# Swapping side chains in an antibody against ribosome hibernation promoting factor

The target is ribosome hibernation promoting factor from Verrucomicrobiota, a protein that helps bacteria store idle ribosomes.

Target sequence: MQIQWNPQGIKLTAPLYSYIEKKLQKLKRYEDRIVAAHVTVQHDPPKASLNKQAFVVKVHLSLPGPDLHAEDHGHDLYQAIDLITDRLEGQLRRRKTELTEKRRHESREAKGEVHSGPPPE

The site covers the strand and loop from Asn6 to Thr13, the helix from Ala14 to Tyr19, and nearby His43, Gln53, Phe55 and Asp76 to Tyr78.

Starting antibody Fv: VH: QVQLVQSGAEVKKPGSSVKVSCKASGYTSSKYLVNWVRQAPGQGLEYLGIILAEYDLTNYNEKFKGRVTITADKSTSTAYMELSSLRSEDTAVYYCAREEITYIPDAYTEQVWGQGTMVTVSS VL: DVVMTQSPLSLPVTLGQPASISCRSSQSLVDNNGNTYLYWFQQRPGQSPRRLIYQASKRASGVPDRFSGSGSGTDFTLKISRVEAEDVGVYYCMQDFRPTLTFGQGTKLEIK

Predicted structure:
Amino acid sequence: MQIQWNPQGIKLTAPLYSYIEKKLQKLKRYEDRIVAAHVTVQHDPPKASLNKQAFVVKVHLSLPGPDLHAEDHGHDLYQAIDLITDRLEGQLRRRKTELTEKRRHESREAKGEVHSGPPPE
Amino acid sequence: QVQLVQSGAEVKKPGSSVKVSCKASGYTSSKYLVNWVRQAPGQGLEYLGIILAEYDLTNYNEKFKGRVTITADKSTSTAYMELSSLRSEDTAVYYCAREEITYIPDAYTEQVWGQGTMVTVSS
Amino acid sequence: DVVMTQSPLSLPVTLGQPASISCRSSQSLVDNNGNTYLYWFQQRPGQSPRRLIYQASKRASGVPDRFSGSGSGTDFTLKISRVEAEDVGVYYCMQDFRPTLTFGQGTKLEIK
């Protein structure tokens, strides 16, 4: 997986780059054909917020088929990174489930089987 | 002012391990980073790794192939660097350097260095 | 890894004269917001290193104004306008752009 980094108004250190990379590499459990990840990291001071969400992380995954996009916020950078990786993991799990059900449905149709019920999910 | 005091000089045999400590005194916080750097006799500076103490996040120079482990004890404001499978070329002065974490790229933070710890590896 | 190359490696200078040290990086050290992750360090004989310059051109606290940094992209220069006896030591450039921190080889400054 290629990773393109886009820090905006923020200095990232080597440990933070390594942490984000490790989190994104774990997404390969759900899709091993991730071509690239475009990672944007922003530090925006809260203006009038009591929730202290000063960090924004945006990730664009380039995949076979439709790409995935996610954005999450956190009160610190660690929190924002954890939130966005959990979101992407969920998106990839759902995508994998949908592709599996599509293949099963197409296999039944190719064998000439007539199926009156909804496809399995 | 923060000051860093490192553990004393060590003489080690090849194949053994060394653990160097780096204790901050004065006002300290949990939002700091510690870099570890070494200098062989008559040679330049070489980076070993870094810890972001608040999160226990580390990054290591790949040159050492997992022989380096960096940790921090926040309750004592002390960072540690352990180097295993020692070789004669690991003979060097080992430095810690500490500064406050900032995410603002051009913000100034004061960087403080320890006095250095001589580690001699000889058979 | 980003390779940092200093020139010269040895710099004898007459007291009171200017000195200039060059540093070249194998990759650009400028991010997409224009920040430059280039630093200069001084190590006096028998002492720990000390940071002189950050962001290529900004002096650290307590650094005399006879020290100045310049450059951008891949080419950087440290200048000392008038060398004093206390300036003897080794000077290192360093980068902390994305991956592993790397130092130049060092430039030993000596008084002739």

Antibody residues are labelled VH or VL and numbered sequentially along each chain; all others belong to the target. The structures and binding outcomes here are computed, not measured. Each variant is built on and compared with the best design so far, called the reference.

## 1. VH Asn59Pro and VL Asn33Leu

VH Asn59 rests against target Ala14 and Pro15 and hydrogen-bonds to Ser18, while VL Asn33 bonds to the Gly9 backbone. Predicted affinity falls sharply. No reliable pose emerges, but neither new side chain can hydrogen-bond, which may explain the loss.

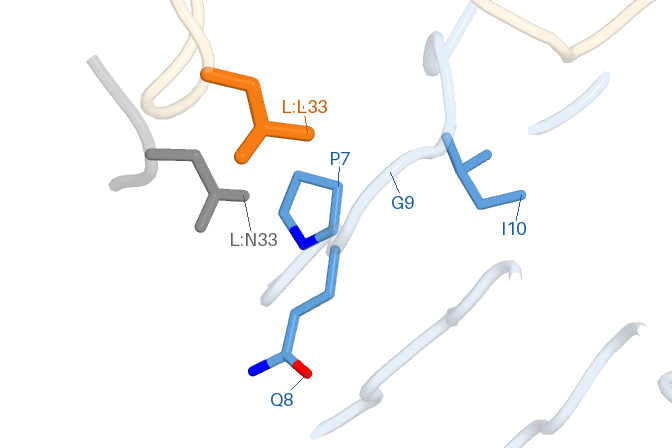
VL Asn33Leu near target Pro7 to Ile10, with the old side chain gray, the new one orange and target residues blue. Only one of the repeated predictions is pictured each time, with dashes for its possible hydrogen bonds; the text counts only contacts that most of the models share.

## 2. VL Asn32Ser

VL Asn32 hydrogen-bonds to target Asn6. With serine, the variant is predicted to bind worse. The shorter side chain may miss its partner in this background, though the pose is too uncertain to tell.

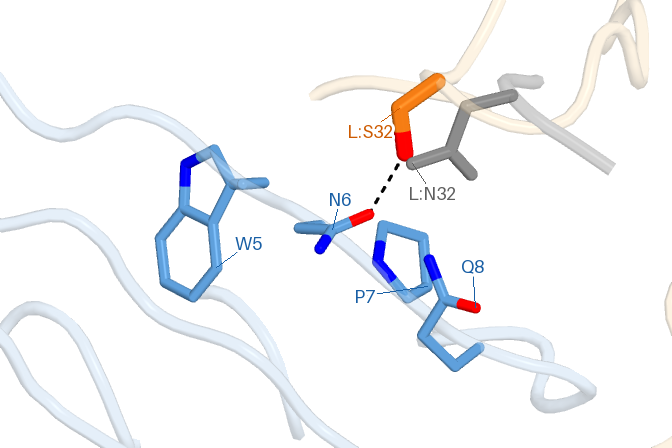
VL Asn32Ser near target Trp5 to Gln8.

## 3. VH Leu52Glu and VH Thr102Ser

VH Leu52 lies against target Pro15 and Leu16, and VH Thr102 grazes Lys11. Predicted affinity rises, and both swaps enter the reference. VH Glu52 keeps only the Pro15 contact, VH Ser102 still grazes Lys11, and VH Asn59 loses Pro15. These contacts don't explain the gain, and neither swap can be credited alone.

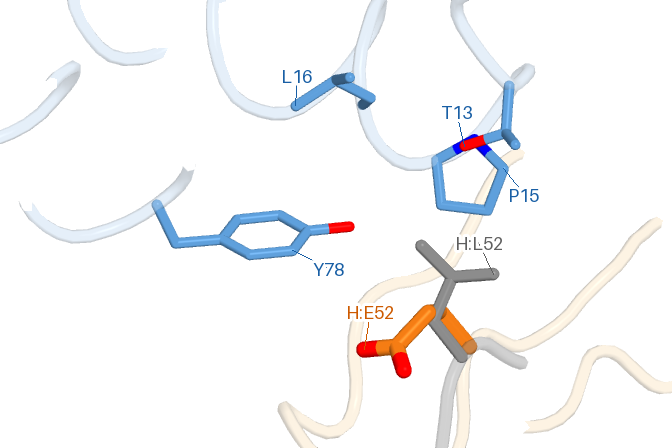
VH Leu52Glu near target Pro15, Leu16 and Tyr78.

## 4. VH Ile50Gly and VH Tyr55Phe

VH Ile50 covers target Pro15, while VH Tyr55 hydrogen-bonds to Asp76 and leans on Tyr78. This pair is predicted to bind worse. Glycine hardly reaches Pro15, and phenylalanine keeps Tyr78 but lacks the hydroxyl for Asp76. Either loss could outweigh the contacts gained nearby, including a bond from VH Glu52 to Tyr78.

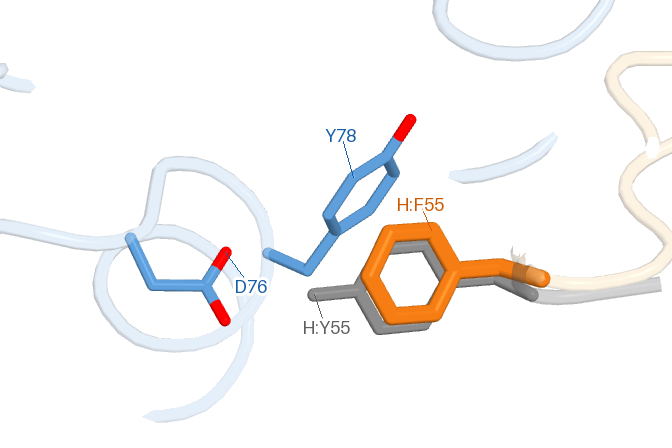
VH Tyr55Phe beside target Asp76 and Tyr78.

## 5. VH Leu57Ile and VL Asp96Gly

VH Leu57 sits against target Tyr19 and Tyr78, and VL Asp96 forms a salt bridge with Lys11. Predicted affinity falls. Isoleucine adds a Pro15 contact and VL Arg98 gains a bond to Tyr17, but glycine cannot pair with Lys11. The missing salt bridge is the likelier cause.

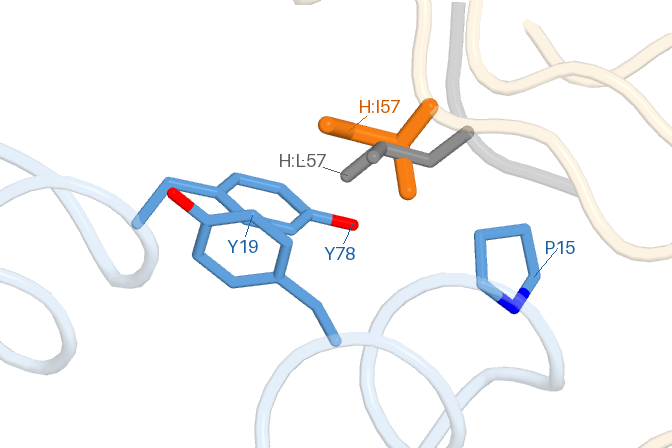
VH Leu57Ile among target Pro15, Tyr19 and Tyr78.

## 6. VH Pro105Trp and VL Tyr37Glu

VH Pro105 lies along target Gly9, Ile10 and Lys11, and VL Tyr37 also flanks Lys11. The result is a fall in predicted affinity. Glutamate adds a salt bridge to Lys11, while tryptophan loses touch with that residue. Proline's compact, rigid ring may matter more than an extra charge pair, but either swap could be responsible.

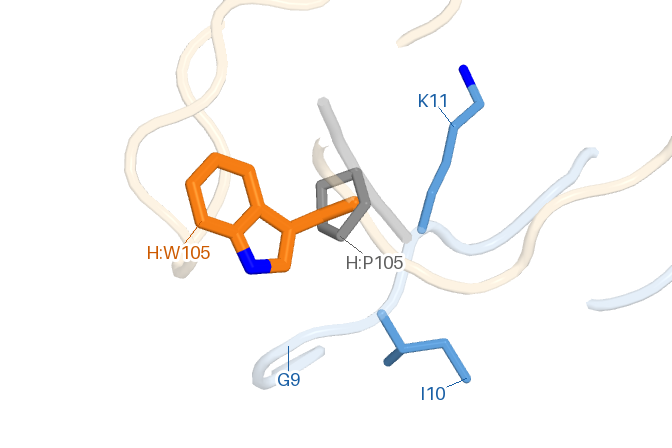
VH Pro105Trp beside target Gly9, Ile10 and Lys11.

## 7. VH Tyr103Val and VL Asp96Trp

VH Tyr103 nestles among target Ile10, Phe55 and Leu77, and its backbone bonds to that of Lys11, whose charge pairs with VL Asp96. The variant is predicted to bind far worse, and its pose is unreliable. Valine probably underfills the hydrophobic patch, while tryptophan puts bulk where a charge partner was.

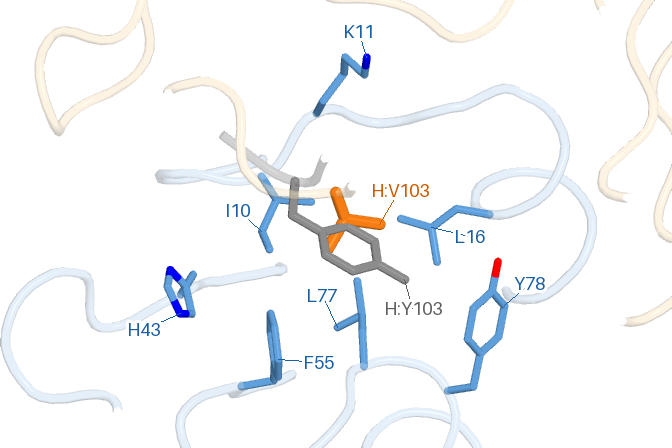
VH Tyr103Val near target Ile10, Lys11, Phe55 and Leu77.

## 8. VH Glu52Trp

VH Glu52 touches target Pro15. With tryptophan, predicted affinity falls steeply. The ring reaches Pro15 and Leu16, as the original leucine does, but the antibody shifts on the target, suggesting too little room for so large a residue.

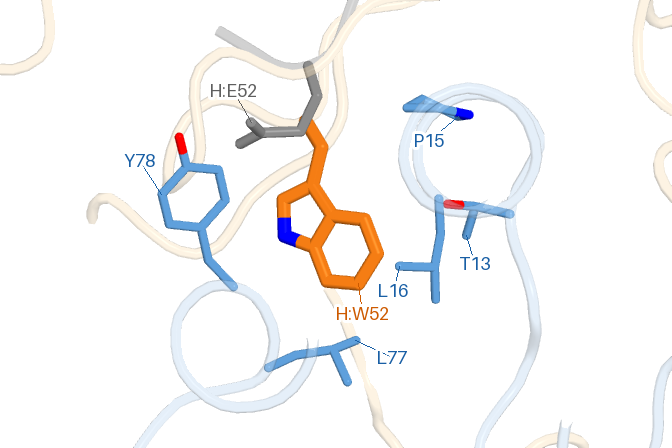
VH Glu52Trp near target Pro15, Leu16 and Tyr78.

## 9. VH Ile104Tyr and VL Asn33Glu

In the reference, VH Ile104 only brushes target His43, and VL Asn33 skims Pro7, Gln8 and Gly9. The variant is predicted to bind better and becomes the reference. VH Tyr104 lies against His43 and Asp44 and hydrogen-bonds to the latter, and VH Tyr103 also reaches His43. VL Glu33 meets Gln8 and bonds to the Gly9 backbone. Both longer side chains seem to close gaps, though their contributions can't be separated.

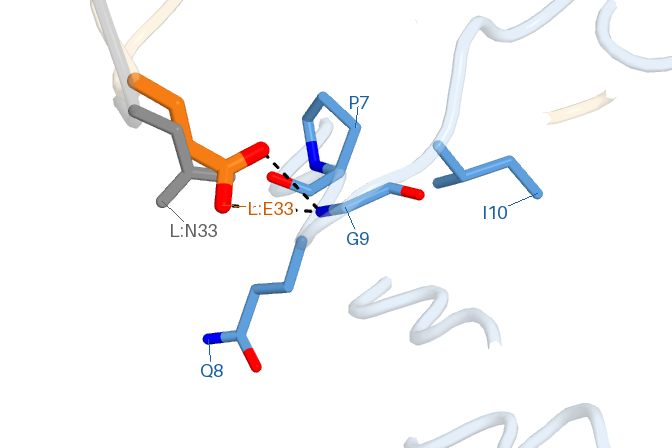
VL Asn33Glu beside target Pro7 to Ile10.

## 10. VH Leu57Val

VH Leu57 contacts target Tyr19 and Tyr78. Predicted affinity rises with valine, which is carried forward. It keeps both tyrosines and adds Pro15. VH Leu33 also gains Pro15 and VH Pro105 gains Lys11, although VH Tyr103 loses Ile10 and His43. A shorter side chain plausibly lets the target helix settle closer.

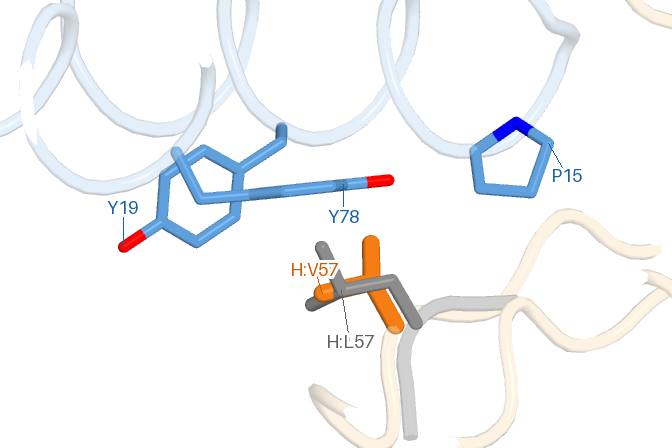
VH Leu57Val among target Pro15, Tyr19 and Tyr78.

## 11. VH Val57Leu and VL Glu33Asn

VH Val57 touches target Pro15, Tyr19 and Tyr78, while VL Glu33 engages Gln8 and Gly9. With both starting residues restored, predicted affinity falls. Leucine loses Pro15, asparagine loses the Gly9 bond, and neighbouring VH contacts with Pro15, Asp76 and Tyr78 disappear. Both reversions may contribute.

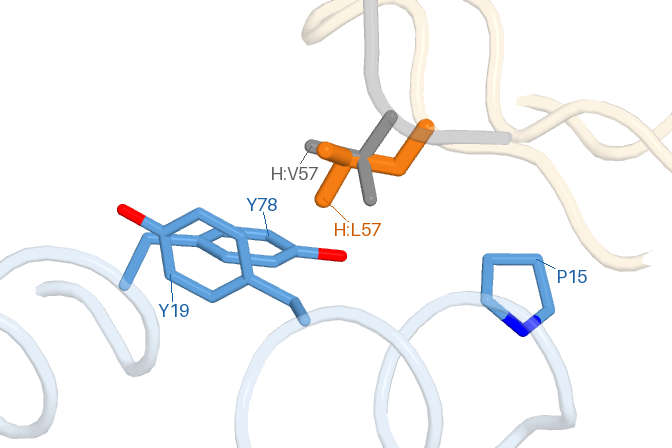
VH Val57Leu among target Pro15, Tyr19 and Tyr78.

## 12. VH Val57Ala

This swap trims the valine that spans target Pro15, Tyr19 and Tyr78. Predicted affinity is about unchanged, so the reference keeps valine. Alanine touches only Tyr78, but VH Glu52 gains a hydrogen bond to that tyrosine, which may offset the lost packing.

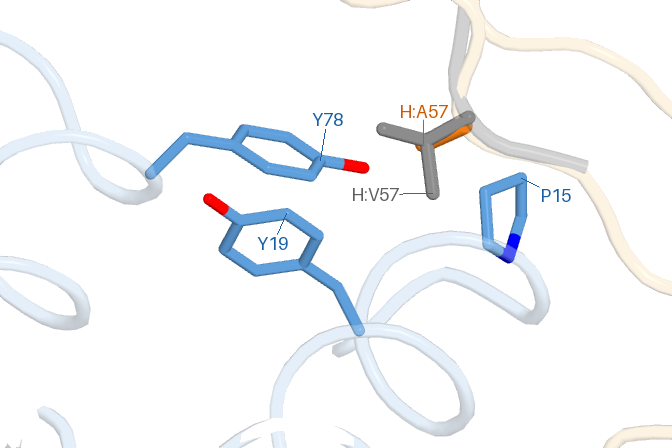
VH Val57Ala near target Pro15, Tyr19 and Tyr78.

## 13. VL Asp96Gly

VL Asp96, the salt-bridge partner of target Lys11, now changes alone. The variant is predicted to bind worse. Glycine makes no lasting contact, and VL Tyr37 and VL Tyr39 also lose Lys11. VH Glu99 forms a substitute salt bridge, apparently not enough. The aspartate likely holds the lysine where both tyrosines can reach it.

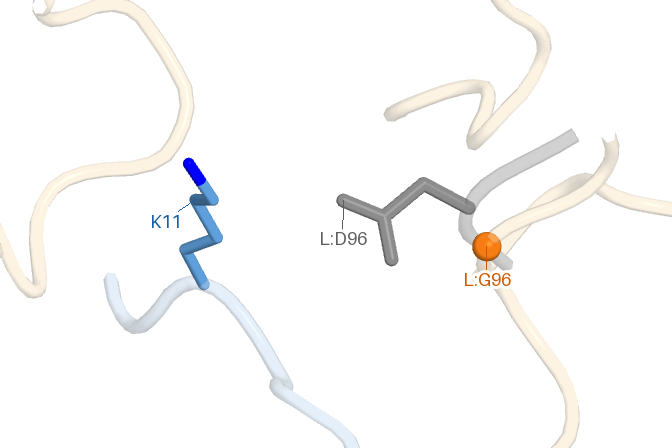
VL Asp96Gly beside target Lys11.

## 14. VL Asn32Ser and VL Glu33Asp

VL Asn32 bonds to target Asn6, and VL Glu33 touches Gln8 and bonds to Gly9. Predicted affinity holds roughly level, and the reference stays. Aspartate preserves glutamate's contacts, while serine only grazes Asn6 and Pro7. Given variant 2, an acidic neighbour gripping the target backbone may make the Asn6 bond easier to spare.

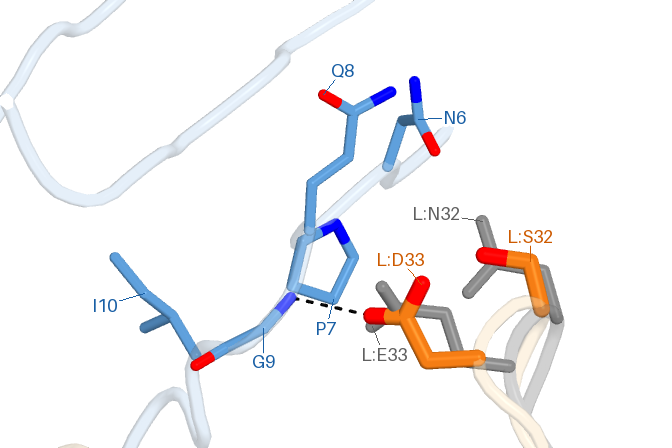
VL Asn32Ser and VL Glu33Asp along target Asn6 to Ile10.

## 15. VH Val57Phe

An aromatic ring replaces the valine lying against target Pro15, Tyr19 and Tyr78. Predicted affinity falls a long way. Phenylalanine keeps the tyrosines but loses Pro15, and the same neighbouring contacts vanish as in variant 11. Bulk here probably props the surfaces apart, consistent with valine and alanine faring better than leucine.

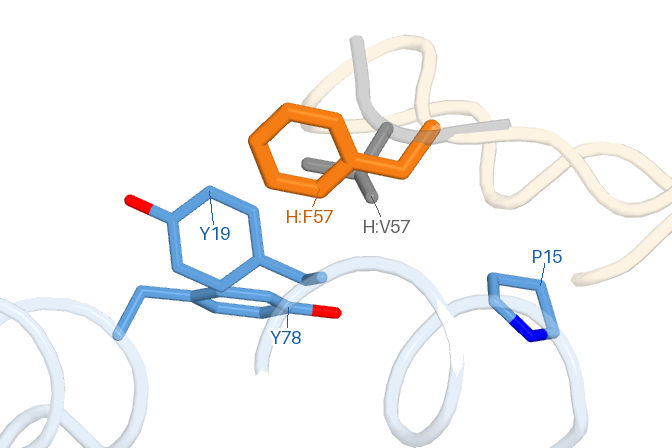
VH Val57Phe near target Pro15, Tyr19 and Tyr78.

## 16. VL Ala60Asp

VL Ala60 has no persistent contact with the target. The variant is predicted to bind about as well as the reference and is not kept. Aspartate finds no partner either, so its charge is probably too distant to matter.

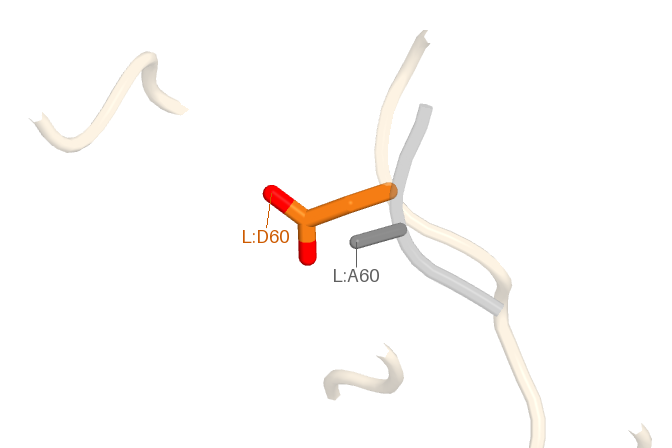
VL Ala60Asp, with no target residue close enough to draw.

## 17. VH Glu52Asp and VL Tyr37Asp

VH Glu52 rests on target Pro15 and Tyr78, and VL Tyr37 on Lys11. Together these swaps are predicted to bind far worse. The antibody repositions, VH Asp52 meets His43 instead, VL Asp37 loses touch with the target, and VH Pro105 leaves Lys11. Short aspartates may be unable to supply the original packing, though which swap matters more is unresolved.

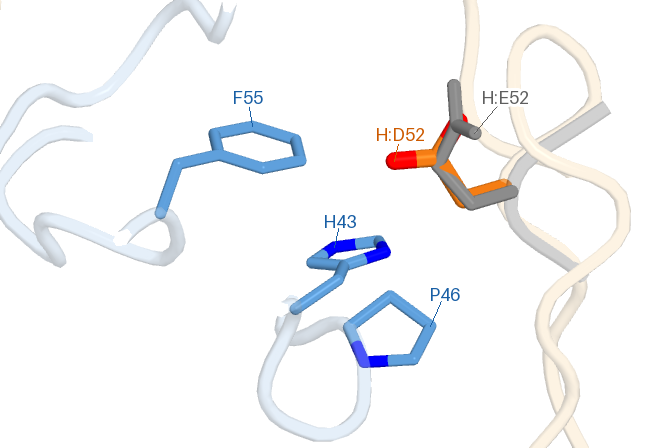
VH Glu52Asp near target His43, Pro46 and Phe55, with the old binder laid onto the new pose.

## The resulting design

Variant 10 is the best overall, carrying VH Leu52Glu, VH Leu57Val, VH Thr102Ser, VH Ile104Tyr and VL Asn33Glu. It is predicted to bind far better than the start, with moderate confidence in the modelled interface.

Final sequence: VH: QVQLVQSGAEVKKPGSSVKVSCKASGYTSSKYLVNWVRQAPGQGLEYLGIIEAEYDVTNYNEKFKGRVTITADKSTSTAYMELSSLRSEDTAVYYCAREEISYYPDAYTEQVWGQGTMVTVSS VL: DVVMTQSPLSLPVTLGQPASISCRSSQSLVDNEGNTYLYWFQQRPGQSPRRLIYQASKRASGVPDRFSGSGSGTDFTLKISRVEAEDVGVYYCMQDFRPTLTFGQGTKLEIK

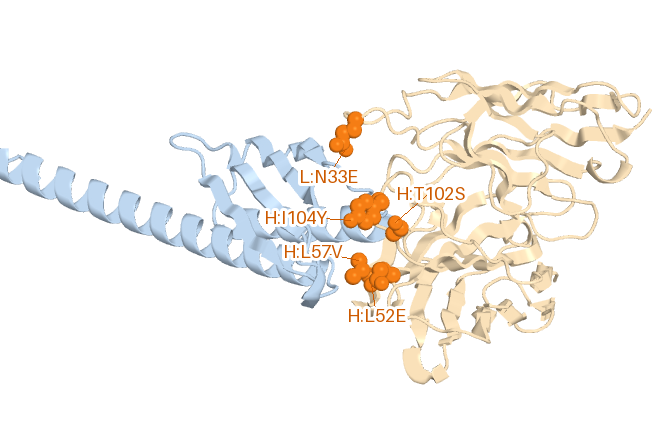
The final complex, with the target pale blue, the binder pale orange and side chains changed from the start as orange spheres.

## What this target wants

Around target Lys11, the predictions favor a charge partner at VL Asp96, flanked by VL Tyr37, VL Tyr39 and the compact VH Pro105. VH Tyr103 adds a backbone bond there and sets its ring against Phe55 and Leu77.

Around target Pro15 and Tyr78, they favor close packing: valine or alanine at VH 57, with VH Ile50 and VH Glu52 alongside. VH Tyr55 and VH Asn59 supply hydrogen bonds to Asp76 and Ser18, though each is only tested in a pair.

At the edges, they favor an acidic VL 33 against the Gly9 backbone together with a tyrosine at VH 104 against His43. They argue against large aromatics at VH 52 or VH 57, and against stripping away the side chains that surround target Lys11.